Biochemist: The target is a DUF3906 domain-containing protein from Bacillaceae, with this sequence: MNTYRIQMNCGQIAYLCDFFSQYEDEQIQTVLLSANRVQAVFEAKTPLDIEEAVKHLKQVFQLSKFGPGLYFTIKNM

The starting antibody Fv, numbered sequentially along each chain, is: VH: QVQLQESGPGLVKPSETLSLTCTVSGSPLSLLTIHWVRQPPGKGLEGLGVIRVVGNTRYNSALMSRVTISKDNSKSQVSLKMSSLTAADTAVYYCARGLDYKGLDVWGQGTTVTVSS VL: DIQMTQSPSSLSASLGDRVTISCSASQGIGNYLNWYQQKPDGTVKLLIYYTSRLHSGVPSRFSGSGSGTDYTLTISSLQPEDIATYYCQQSYGYVYTFGGGTKLEIK

This is the structural model for those sequences.
């Protein structure tokens, strides 16, 4: 089990916060640590390595109700 | 653990403005999305609106002309104000933490507001 | 706002019965459908989120299913502590809306 700090950026950051503040699936858990108008930082707990974790987070948000309409980035800190 | 508690007047007169406070503990309010929900006696739950992490708000379309939600992160308090009260606004008022993926996963105990002459 | 229609409005069943409550939305809500239990004392708790996922501490006799506009809550074997009113709620829109509720009583 690995713990990472993940930075997300989006002009509509509140919707990533609503989605990832206490997100959980079979692969990953995330908790919101901090946010401003365009950036949020999360703690991610996962058995995945960091590259697969970032890919997974991008995929799950892209498939959510807001993902297709937003430009966002997710990266390791 | 996030905990929420509503407070405010129990009795308010018609035409006045209701002012309720939701006090947040266990997590910084700056990291939370907070909803207000009410329930008139013998009726169902009705969402009033939401204030999100960076302070953006959305309101129930039937009530949006009368409802304002604001917050003070330094005091860990979310405020609900509702103007032009009538007897129809008599209800139990709840605040709740919201997540789009999980809905309203933490609720306060509720505070009863009676609108009467 | 998205309208939620819940049926039945009340239901009486015996202990051990399988109970089903239905909920429909005025438009597709992408499985952003949650279920809440309100006890007679007014306490509200999340039961199920995102159509079928059990919230922490919820007994496995509760389950949810559905897609698109039509969703269902099932209690597989009714217990005495399940006396409550049950609400569905969509979290797809910017403003969340609830069904009218189903009051469940035990015969």
């Amino acid at each position: 089990m690995n713990t990472y700090r993940i930075q997300m950026n989006c002009g509509q950051i509140a919707y990533l916060c609503d989605f990832f503040s206490q997100y959980e699936d079979e692969q990953i858990q995330t908790v919101l640590l901090s946010a401003n108008r365009v950036q949020a930082v999360f703690e991610a707990k996962t058995p995945l390595d960091i590259e697969e974790a970032v890919k997974h987070l991008k995929q799950v948000f892209q498939l959510s109700k807001f993902g297709p309409g937003l430009y966002f980035t997710i990266k390791n800190m | 653990q996030v905990q929420l508690q509503e407070s405010g007047p129990g009795l308010v007169k018609p035409s006045e403005t209701l002012s309720l406070t939701c006090t947040v503990s266990g997590s910084p309010l700056s990291l939370l999305t907070i909803h207000w929900v009410r329930q008139p006696p013998g009726k169902g739950l009705e969402g009033l609106g939401v204030i999100r992490v960076v302070g953006n708000t959305r309101y129930n379309s039937a009530l949006m002309s009368r409802v304002t939600i604001s917050k003070d992160n330094s005091k860990s308090q979310v405020s609900l104000k509702m103007s032009s009260l009538t007897a129809a606004d008599t209800a139990v008022y709840y605040c709740a933490r919201g997540l789009d993926y999980k809905g309203l996963d933490v609720w306060g105990q509720g505070t009863t507001v009676t609108v009467s002459s | 706002d998205i309208q939620m229609t819940q049926s039945p409005s009340s239901l009486s069943a015996s202990l051990g019965d399988r109970v089903t409550i239905s909920c429909s939305a005025s438009q597709g809500i992408g499985n952003y459908l949650n279920w809440y239990q309100q006890k007679p004392d007014g306490t509200v708790k999340l039961l199920i989120y995102y159509t079928s996922r059990l919230h922490s501490g919820v007994p496995s006799r509760f389950s949810g299913s559905g897609s698109g506009t039509d969703y269902t809550l099932t209690i597989s074997s009714l217990q005495p502590e399940d006396i409550a009113t049950y609400y569905c709620q969509q979290s797809y829109g910017y403003v969340y809306t609830f069904g009218g509720g189903t009051k469940l009583e035990i015969k």

Structural biologist: Every structure and binding effect here is computed rather than measured.

Biochemist: Round one combines H:p.Leu99Arg, H:p.Asp100Tyr and H:p.Tyr101Ile in CDR-H3. I claim it binds better than the starting design.

Structural biologist: I disagree; predicted binding is far worse, with no reliable pose. The original H:Leu99 and H:Tyr101 rest against target Gln22 and Tyr23. H:Asp100 makes a backbone hydrogen bond with target Asp18 and a salt bridge with Lys65, which tyrosine cannot supply.

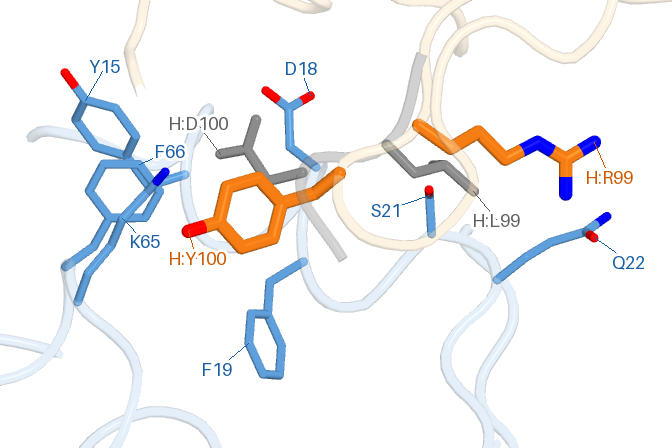
H:p.Asp100Tyr and H:p.Leu99Arg near target Asp18, Gln22 and Lys65, with old side chains gray, new ones orange and target residues blue. Throughout, dashed lines are the polar contacts of just the one model drawn; the discussion ignores those that don't recur across predictions.

Biochemist: Does combining H:p.Asp100Asn, L:p.Gly93Arg and L:p.Tyr94Phe lose affinity?

Structural biologist: Yes, predicted affinity falls, and the placement is uncertain. Asparagine removes the charge pairing with target Lys65, while arginine adds a potentially repulsive one where L:Gly93 grazes that lysine. L:Tyr94, which lies against target Tyr15 and Phe66, loses its hydroxyl.

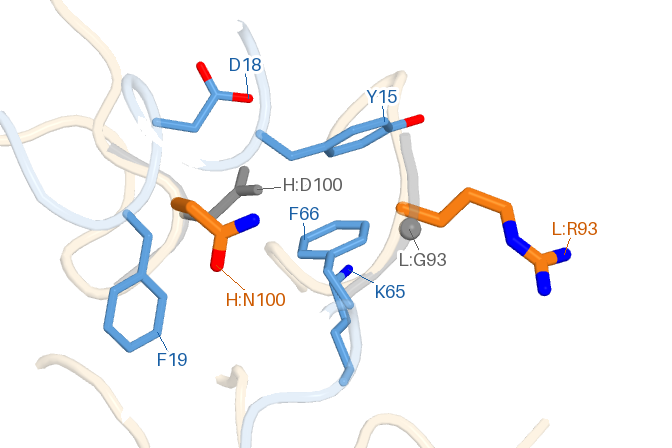
H:p.Asp100Asn and L:p.Gly93Arg near target Asp18 and Lys65.

Biochemist: Verdict on H:p.Asp100His with L:p.Tyr32Arg?

Structural biologist: Strongly detrimental in the prediction, with no dependable pose. Both original residues hold target Lys65: H:Asp100 by charge, L:Tyr32 by packing and a hydrogen bond to its backbone. The swaps plausibly undo both holds.

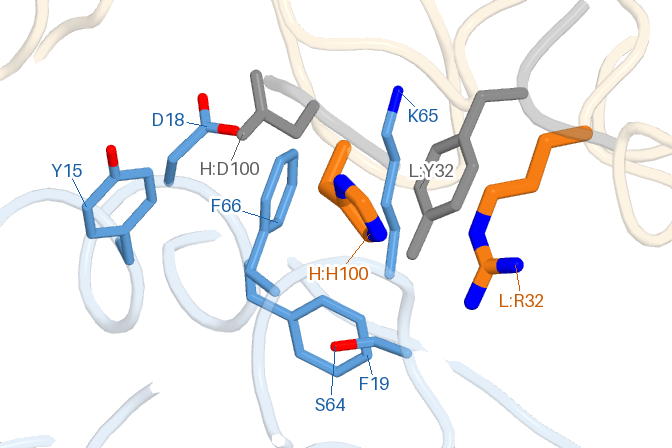
H:p.Asp100His and L:p.Tyr32Arg near target Asp18 and Lys65.

Biochemist: Suppose I say H:p.Leu31Phe, H:p.Leu99Asp and H:p.Tyr101Ile improve on the current lead?

Structural biologist: I disagree; modelled binding is much worse, and the pose is unresolved. H:Leu31 in CDR-H1 fits against the target strand at Leu32, Leu33 and Ser34. Phenylalanine may crowd it, but the CDR-H3 swaps could equally be responsible.

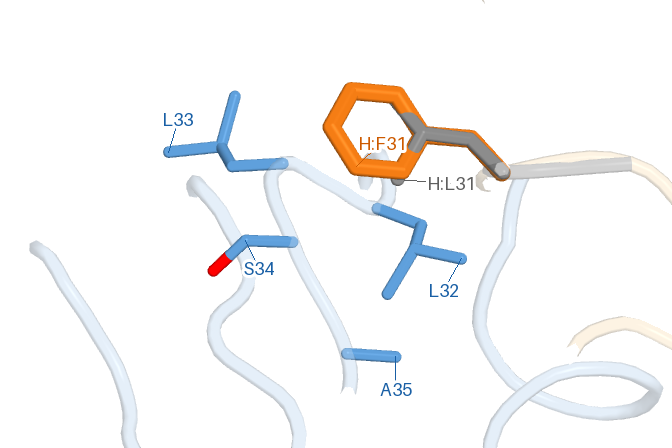
H:p.Leu31Phe, laid onto the earlier design's pose, beside target Leu32, Leu33 and Ser34.

Biochemist: Does H:p.Val54Trp alone cost affinity?

Structural biologist: Yes, the predicted loss is large. H:Val54 in CDR-H2 nestles against target Asn36, and the variant finds no convincing placement. I infer that tryptophan is too bulky there.

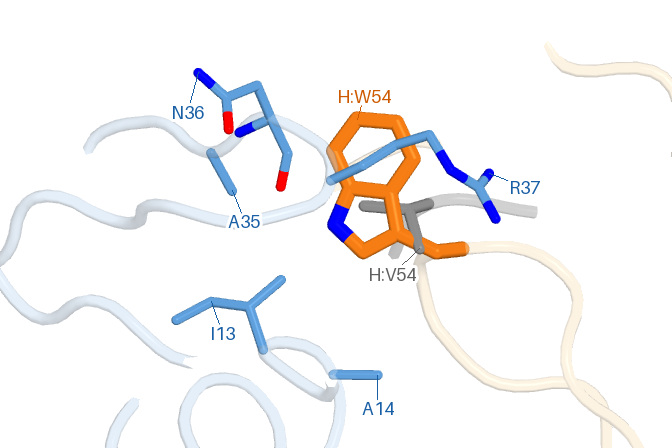
H:p.Val54Trp near target Ala14 and Asn36.

Biochemist: Your verdict on H:p.Val54Trp with H:p.Leu99Asn?

Structural biologist: Very detrimental, as computed, again without a trustworthy pose. Asparagine replaces the leucine against target Gln22, but tryptophan alone already does comparable damage, so this says little about H:Asn99.

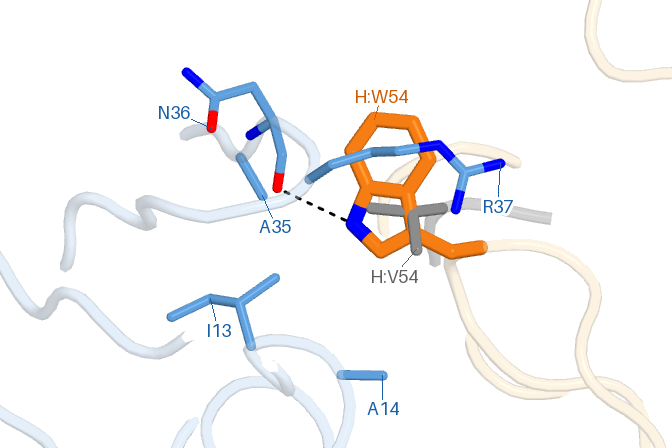
H:p.Val54Trp, from the paired swap, near target Ala14 and Asn36.

Biochemist: L:p.Tyr32Arg plus L:p.Tyr94Phe makes a better binder. Agree?

Structural biologist: No, it is predicted to be far worse, and its placement is unclear. With H:Asp100 retained, suspicion falls on the tyrosines. Arginine beside target Lys65 may be repelled, though the hydroxyl lost near target Tyr15 and Phe66 could also matter.

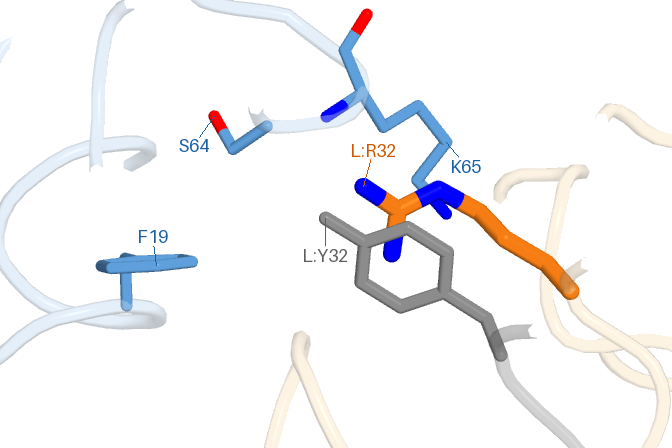
L:p.Tyr32Arg near target Ser64 and Lys65.

Biochemist: Is affinity lost with L:p.His55Gln?

Structural biologist: No, predicted affinity is preserved. Neither residue at this CDR-L2 position keeps contact with the target, and the current lead stays.

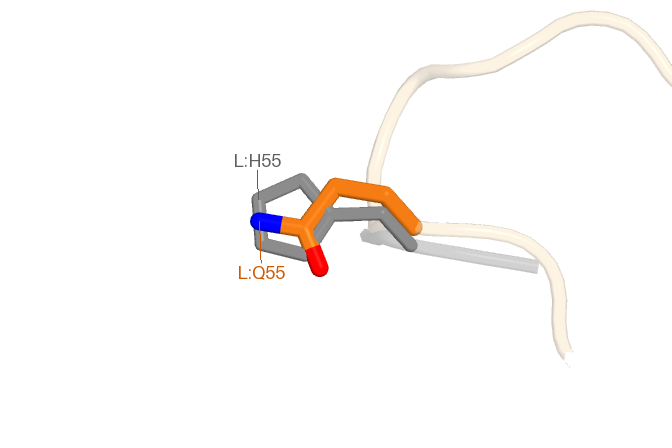
L:p.His55Gln, with no target residue close enough to draw.

Biochemist: Verdict on H:p.Arg97Gln, H:p.Leu99His and H:p.Asp100Arg?

Structural biologist: Detrimental, by prediction, with no settled pose. The first two alter residues touching target Gln22, only lightly for H:Arg97. The third puts a positive charge facing target Lys65, a plausible culprit that isn't isolated here.

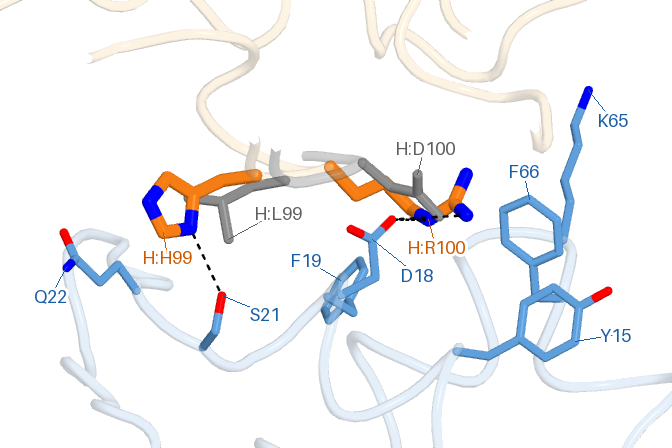
H:p.Asp100Arg and H:p.Leu99His near target Asp18, Gln22 and Lys65.

Biochemist: I claim L:p.Arg53Gln beats the current lead.

Structural biologist: I disagree; the two are predicted to be about equal. The CDR-L2 arginine only brushes target Glu24, and glutamine makes no lasting contact, so that charge seems dispensable. The swap isn't kept.

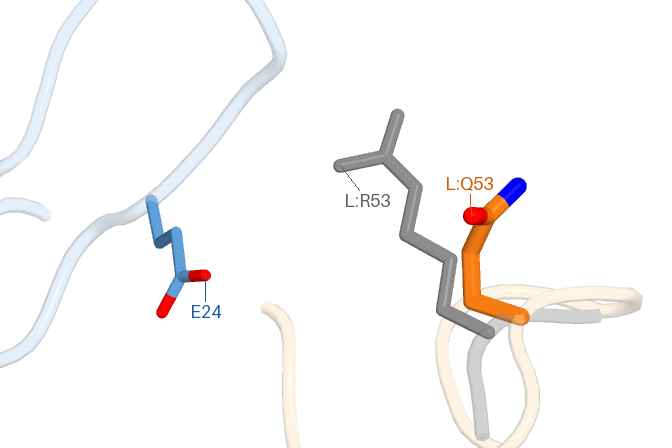
L:p.Arg53Gln near target Glu24.

Biochemist: Do H:p.Leu99Ser, H:p.Tyr101Ser and L:p.Tyr92Arg together lose affinity?

Structural biologist: No, predicted affinity rises greatly, making this the current lead. H:Ser101 keeps the contact with target Tyr23, and now touches Phe19 and hydrogen-bonds to its backbone. H:Ser99 skims target Asp18, Ser21 and Gln22. L:Arg92 retains tyrosine's packing and backbone hydrogen bond to target Lys65.

Elsewhere, H:Val54 moves from target Asn36 to Ala14, H:Val53 meets target Leu32, and H:Arg97 settles against target Gln22, while H:Arg52 leaves target Ala14 and Tyr15. Smaller CDR-H3 side chains may let the antibody reseat, but no single swap can take the credit.

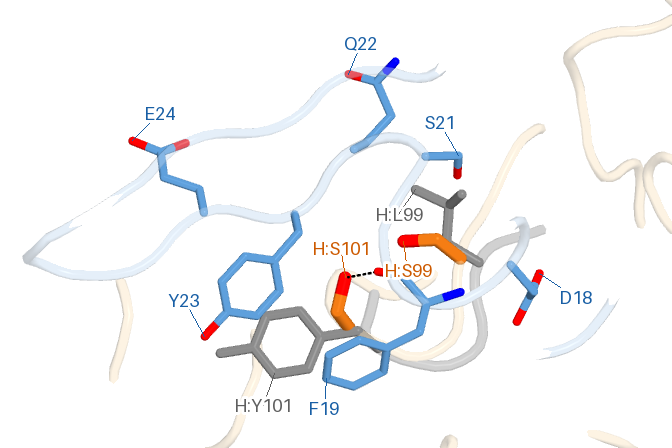
H:p.Tyr101Ser and H:p.Leu99Ser near target Asp18, Phe19, Gln22 and Tyr23.

Biochemist: Verdict on H:p.Arg52Tyr with H:p.Arg58His in CDR-H2?

Structural biologist: Beneficial in the model, and both join the current lead. H:Tyr52 trades a salt bridge with target Asp18 for packing across Ala14, Tyr15 and Asp18. H:His58 hydrogen-bonds to target Tyr15, where arginine had no stable contact. H:Thr33 also takes over packing against target Asp18 from H:Asp100. Covering this helix face apparently outweighs the lost charge pair.

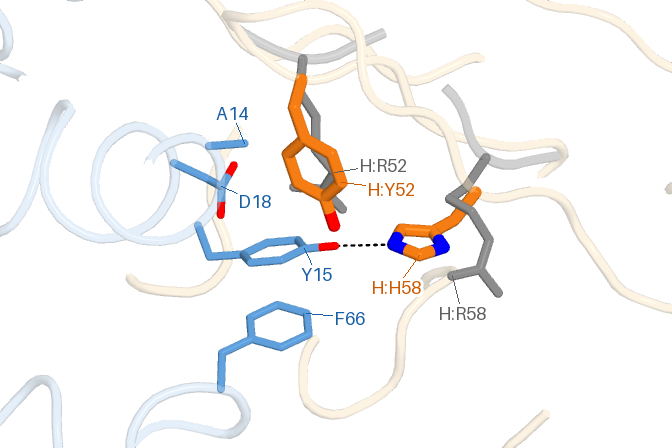
H:p.Arg52Tyr and H:p.Arg58His near target Ala14, Tyr15 and Asp18.

Biochemist: H:p.Pro28Ser, L:p.Ser91Asp and L:p.Arg92Tyr give a better binder. Agree or disagree?

Structural biologist: Disagree; predicted binding is much worse, and the contacts don't explain it. H:Pro28 and its replacement both stay off the target. L:Asp91 gains a backbone hydrogen bond to target Lys65, and L:Tyr92 keeps arginine's contacts there.

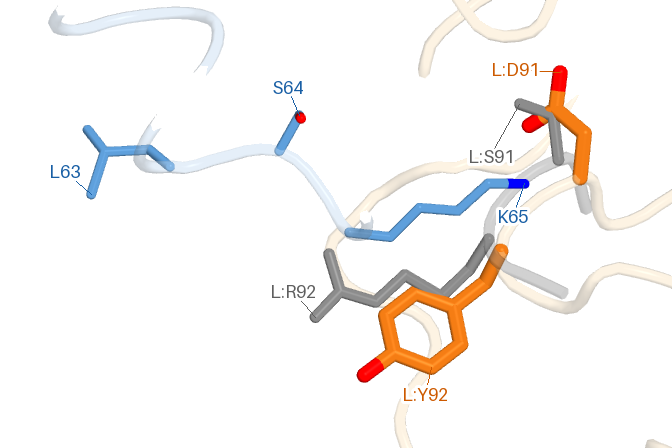
L:p.Arg92Tyr and L:p.Ser91Asp near target Ser64 and Lys65.

Biochemist: Does H:p.Asn56Gly with L:p.Tyr49Asp lose affinity?

Structural biologist: Yes, heavily, according to the prediction. Glycine drops a faint contact with target Ala14 and Tyr15, and both H:Tyr52 and H:His58 lose their hold on that tyrosine. Packing on target Asp18 passes from H:Thr33 back to H:Asp100. Glycine may loosen CDR-H2, or replacing the framework residue L:Tyr49 may act indirectly, since neither version contacts the target.

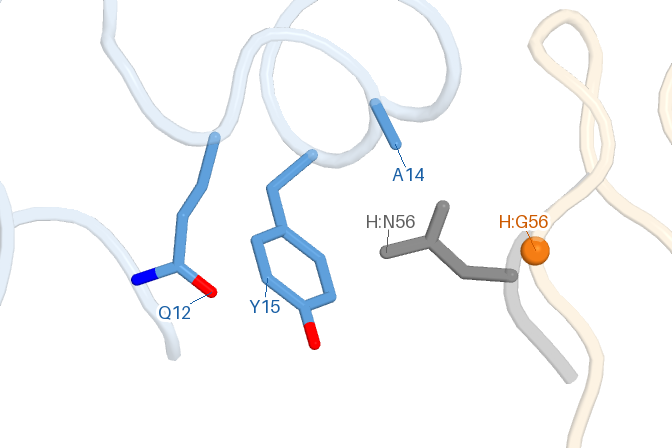
H:p.Asn56Gly near target Ala14 and Tyr15.

Biochemist: Verdict on L:p.Ser91Asn?

Structural biologist: Predicted to be beneficial, so it enters the current lead. Serine's glancing contact with target Lys65 becomes a hydrogen bond from the CDR-L3 backbone. Asparagine may help shape the loop. L:Asp91 makes that bond too, in a much poorer triple variant, so the bond alone guarantees nothing.

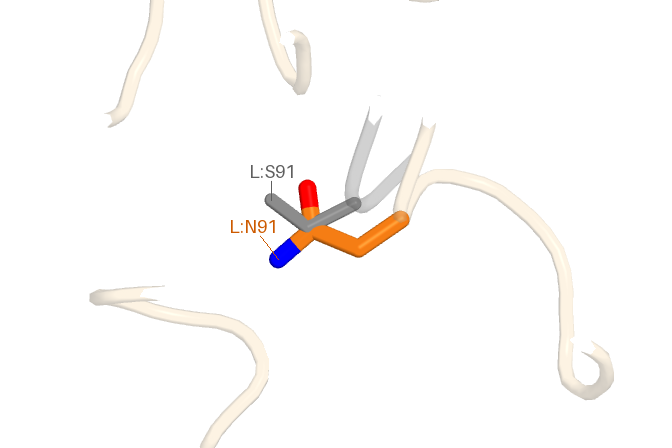
L:p.Ser91Asn, with no target residue near enough to be shown.

Biochemist: I claim H:p.Gly98Pro with L:p.Tyr96His improves binding.

Structural biologist: I disagree; computed binding is far worse, with no credible pose. H:Gly98 lightly touches target Asp18 and Gln22, and L:Tyr96 does likewise with target Asp18 and Lys65. Proline could distort CDR-H3, or the tyrosine could be supporting the neighbouring loops.

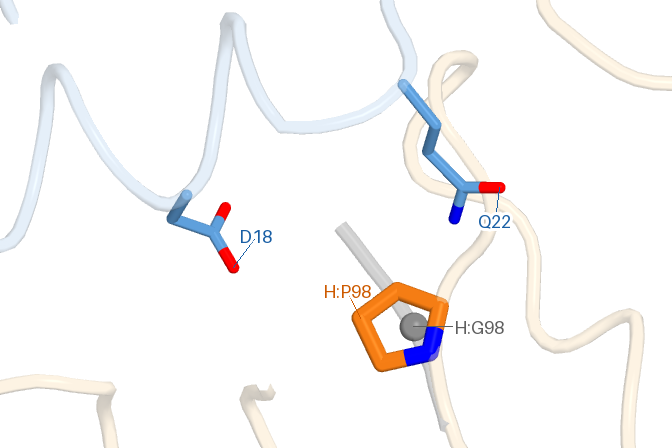
H:p.Gly98Pro, laid onto the earlier design's pose, near target Asp18 and Gln22.

Biochemist: Does H:p.Ser99Asn lose affinity?

Structural biologist: Yes, predicted affinity drops. Both residues sit against target Asp18, but H:Asp105 loses its hydrogen bond to target Gln22. The larger side chain may nudge the loop, so serine stays.

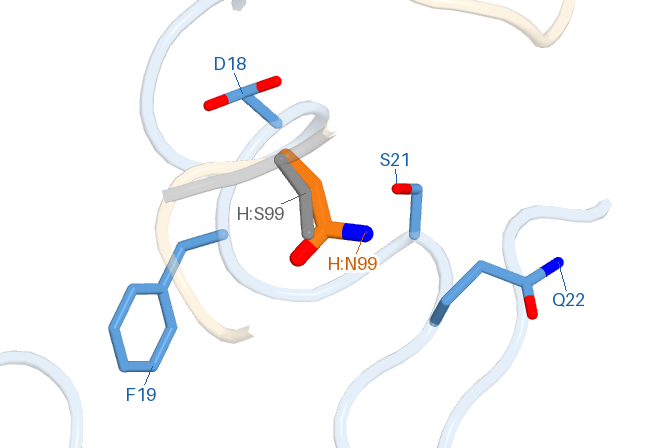
H:p.Ser99Asn near target Asp18 and Gln22.

Biochemist: Which design is best overall?

Structural biologist: The one carrying H:p.Arg52Tyr, H:p.Arg58His, H:p.Leu99Ser, H:p.Tyr101Ser, L:p.Ser91Asn and L:p.Tyr92Arg. It has a confidently modelled interface and is predicted to bind far better than the start.

Its sequence is: VH: QVQLQESGPGLVKPSETLSLTCTVSGSPLSLLTIHWVRQPPGKGLEGLGVIYVVGNTHYNSALMSRVTISKDNSKSQVSLKMSSLTAADTAVYYCARGSDSKGLDVWGQGTTVTVSS VL: DIQMTQSPSSLSASLGDRVTISCSASQGIGNYLNWYQQKPDGTVKLLIYYTSRLHSGVPSRFSGSGSGTDYTLTISSLQPEDIATYYCQQNRGYVYTFGGGTKLEIK

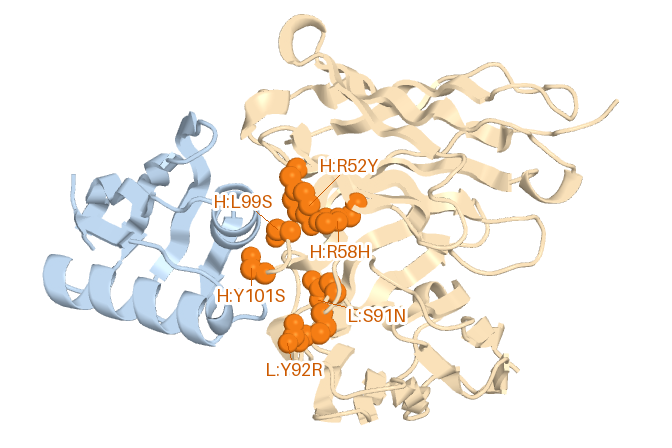
The whole final complex, with the target pale blue, the binder pale orange and side chains that differ from the start as orange spheres.

Biochemist: So what does this target want from a binder?

Structural biologist: The predictions favor covering the target helix around Ala14, Tyr15 and Asp18 with aromatic H:Tyr52 and hydrogen-bonding H:His58 and H:Thr33. Modest hydrophobic side chains suit the flank: H:Leu31 and H:Val53 at target Leu32, and H:Val54 at target Ile13 and Ala14.

In CDR-H3, they favor small, polar H:Ser99 and H:Ser101, with H:Arg97 and H:Asp105 hydrogen-bonding to target Gln22, and H:Lys102 pairing with target Glu24. Target Lys65 is held by acidic H:Asp100, despite that residue's proximity to target Asp18, along with L:Tyr32 and the backbones of L:Asn91, L:Arg92 and L:Gly93. L:Tyr94 covers target Tyr15 and Phe66.

The clearest things to avoid are tryptophan in place of H:Val54 and asparagine in place of H:Ser99. Replacing H:Asp100, L:Tyr32, L:Tyr94, H:Gly98 or H:Asn56 also fares poorly in the predictions, though always alongside other swaps.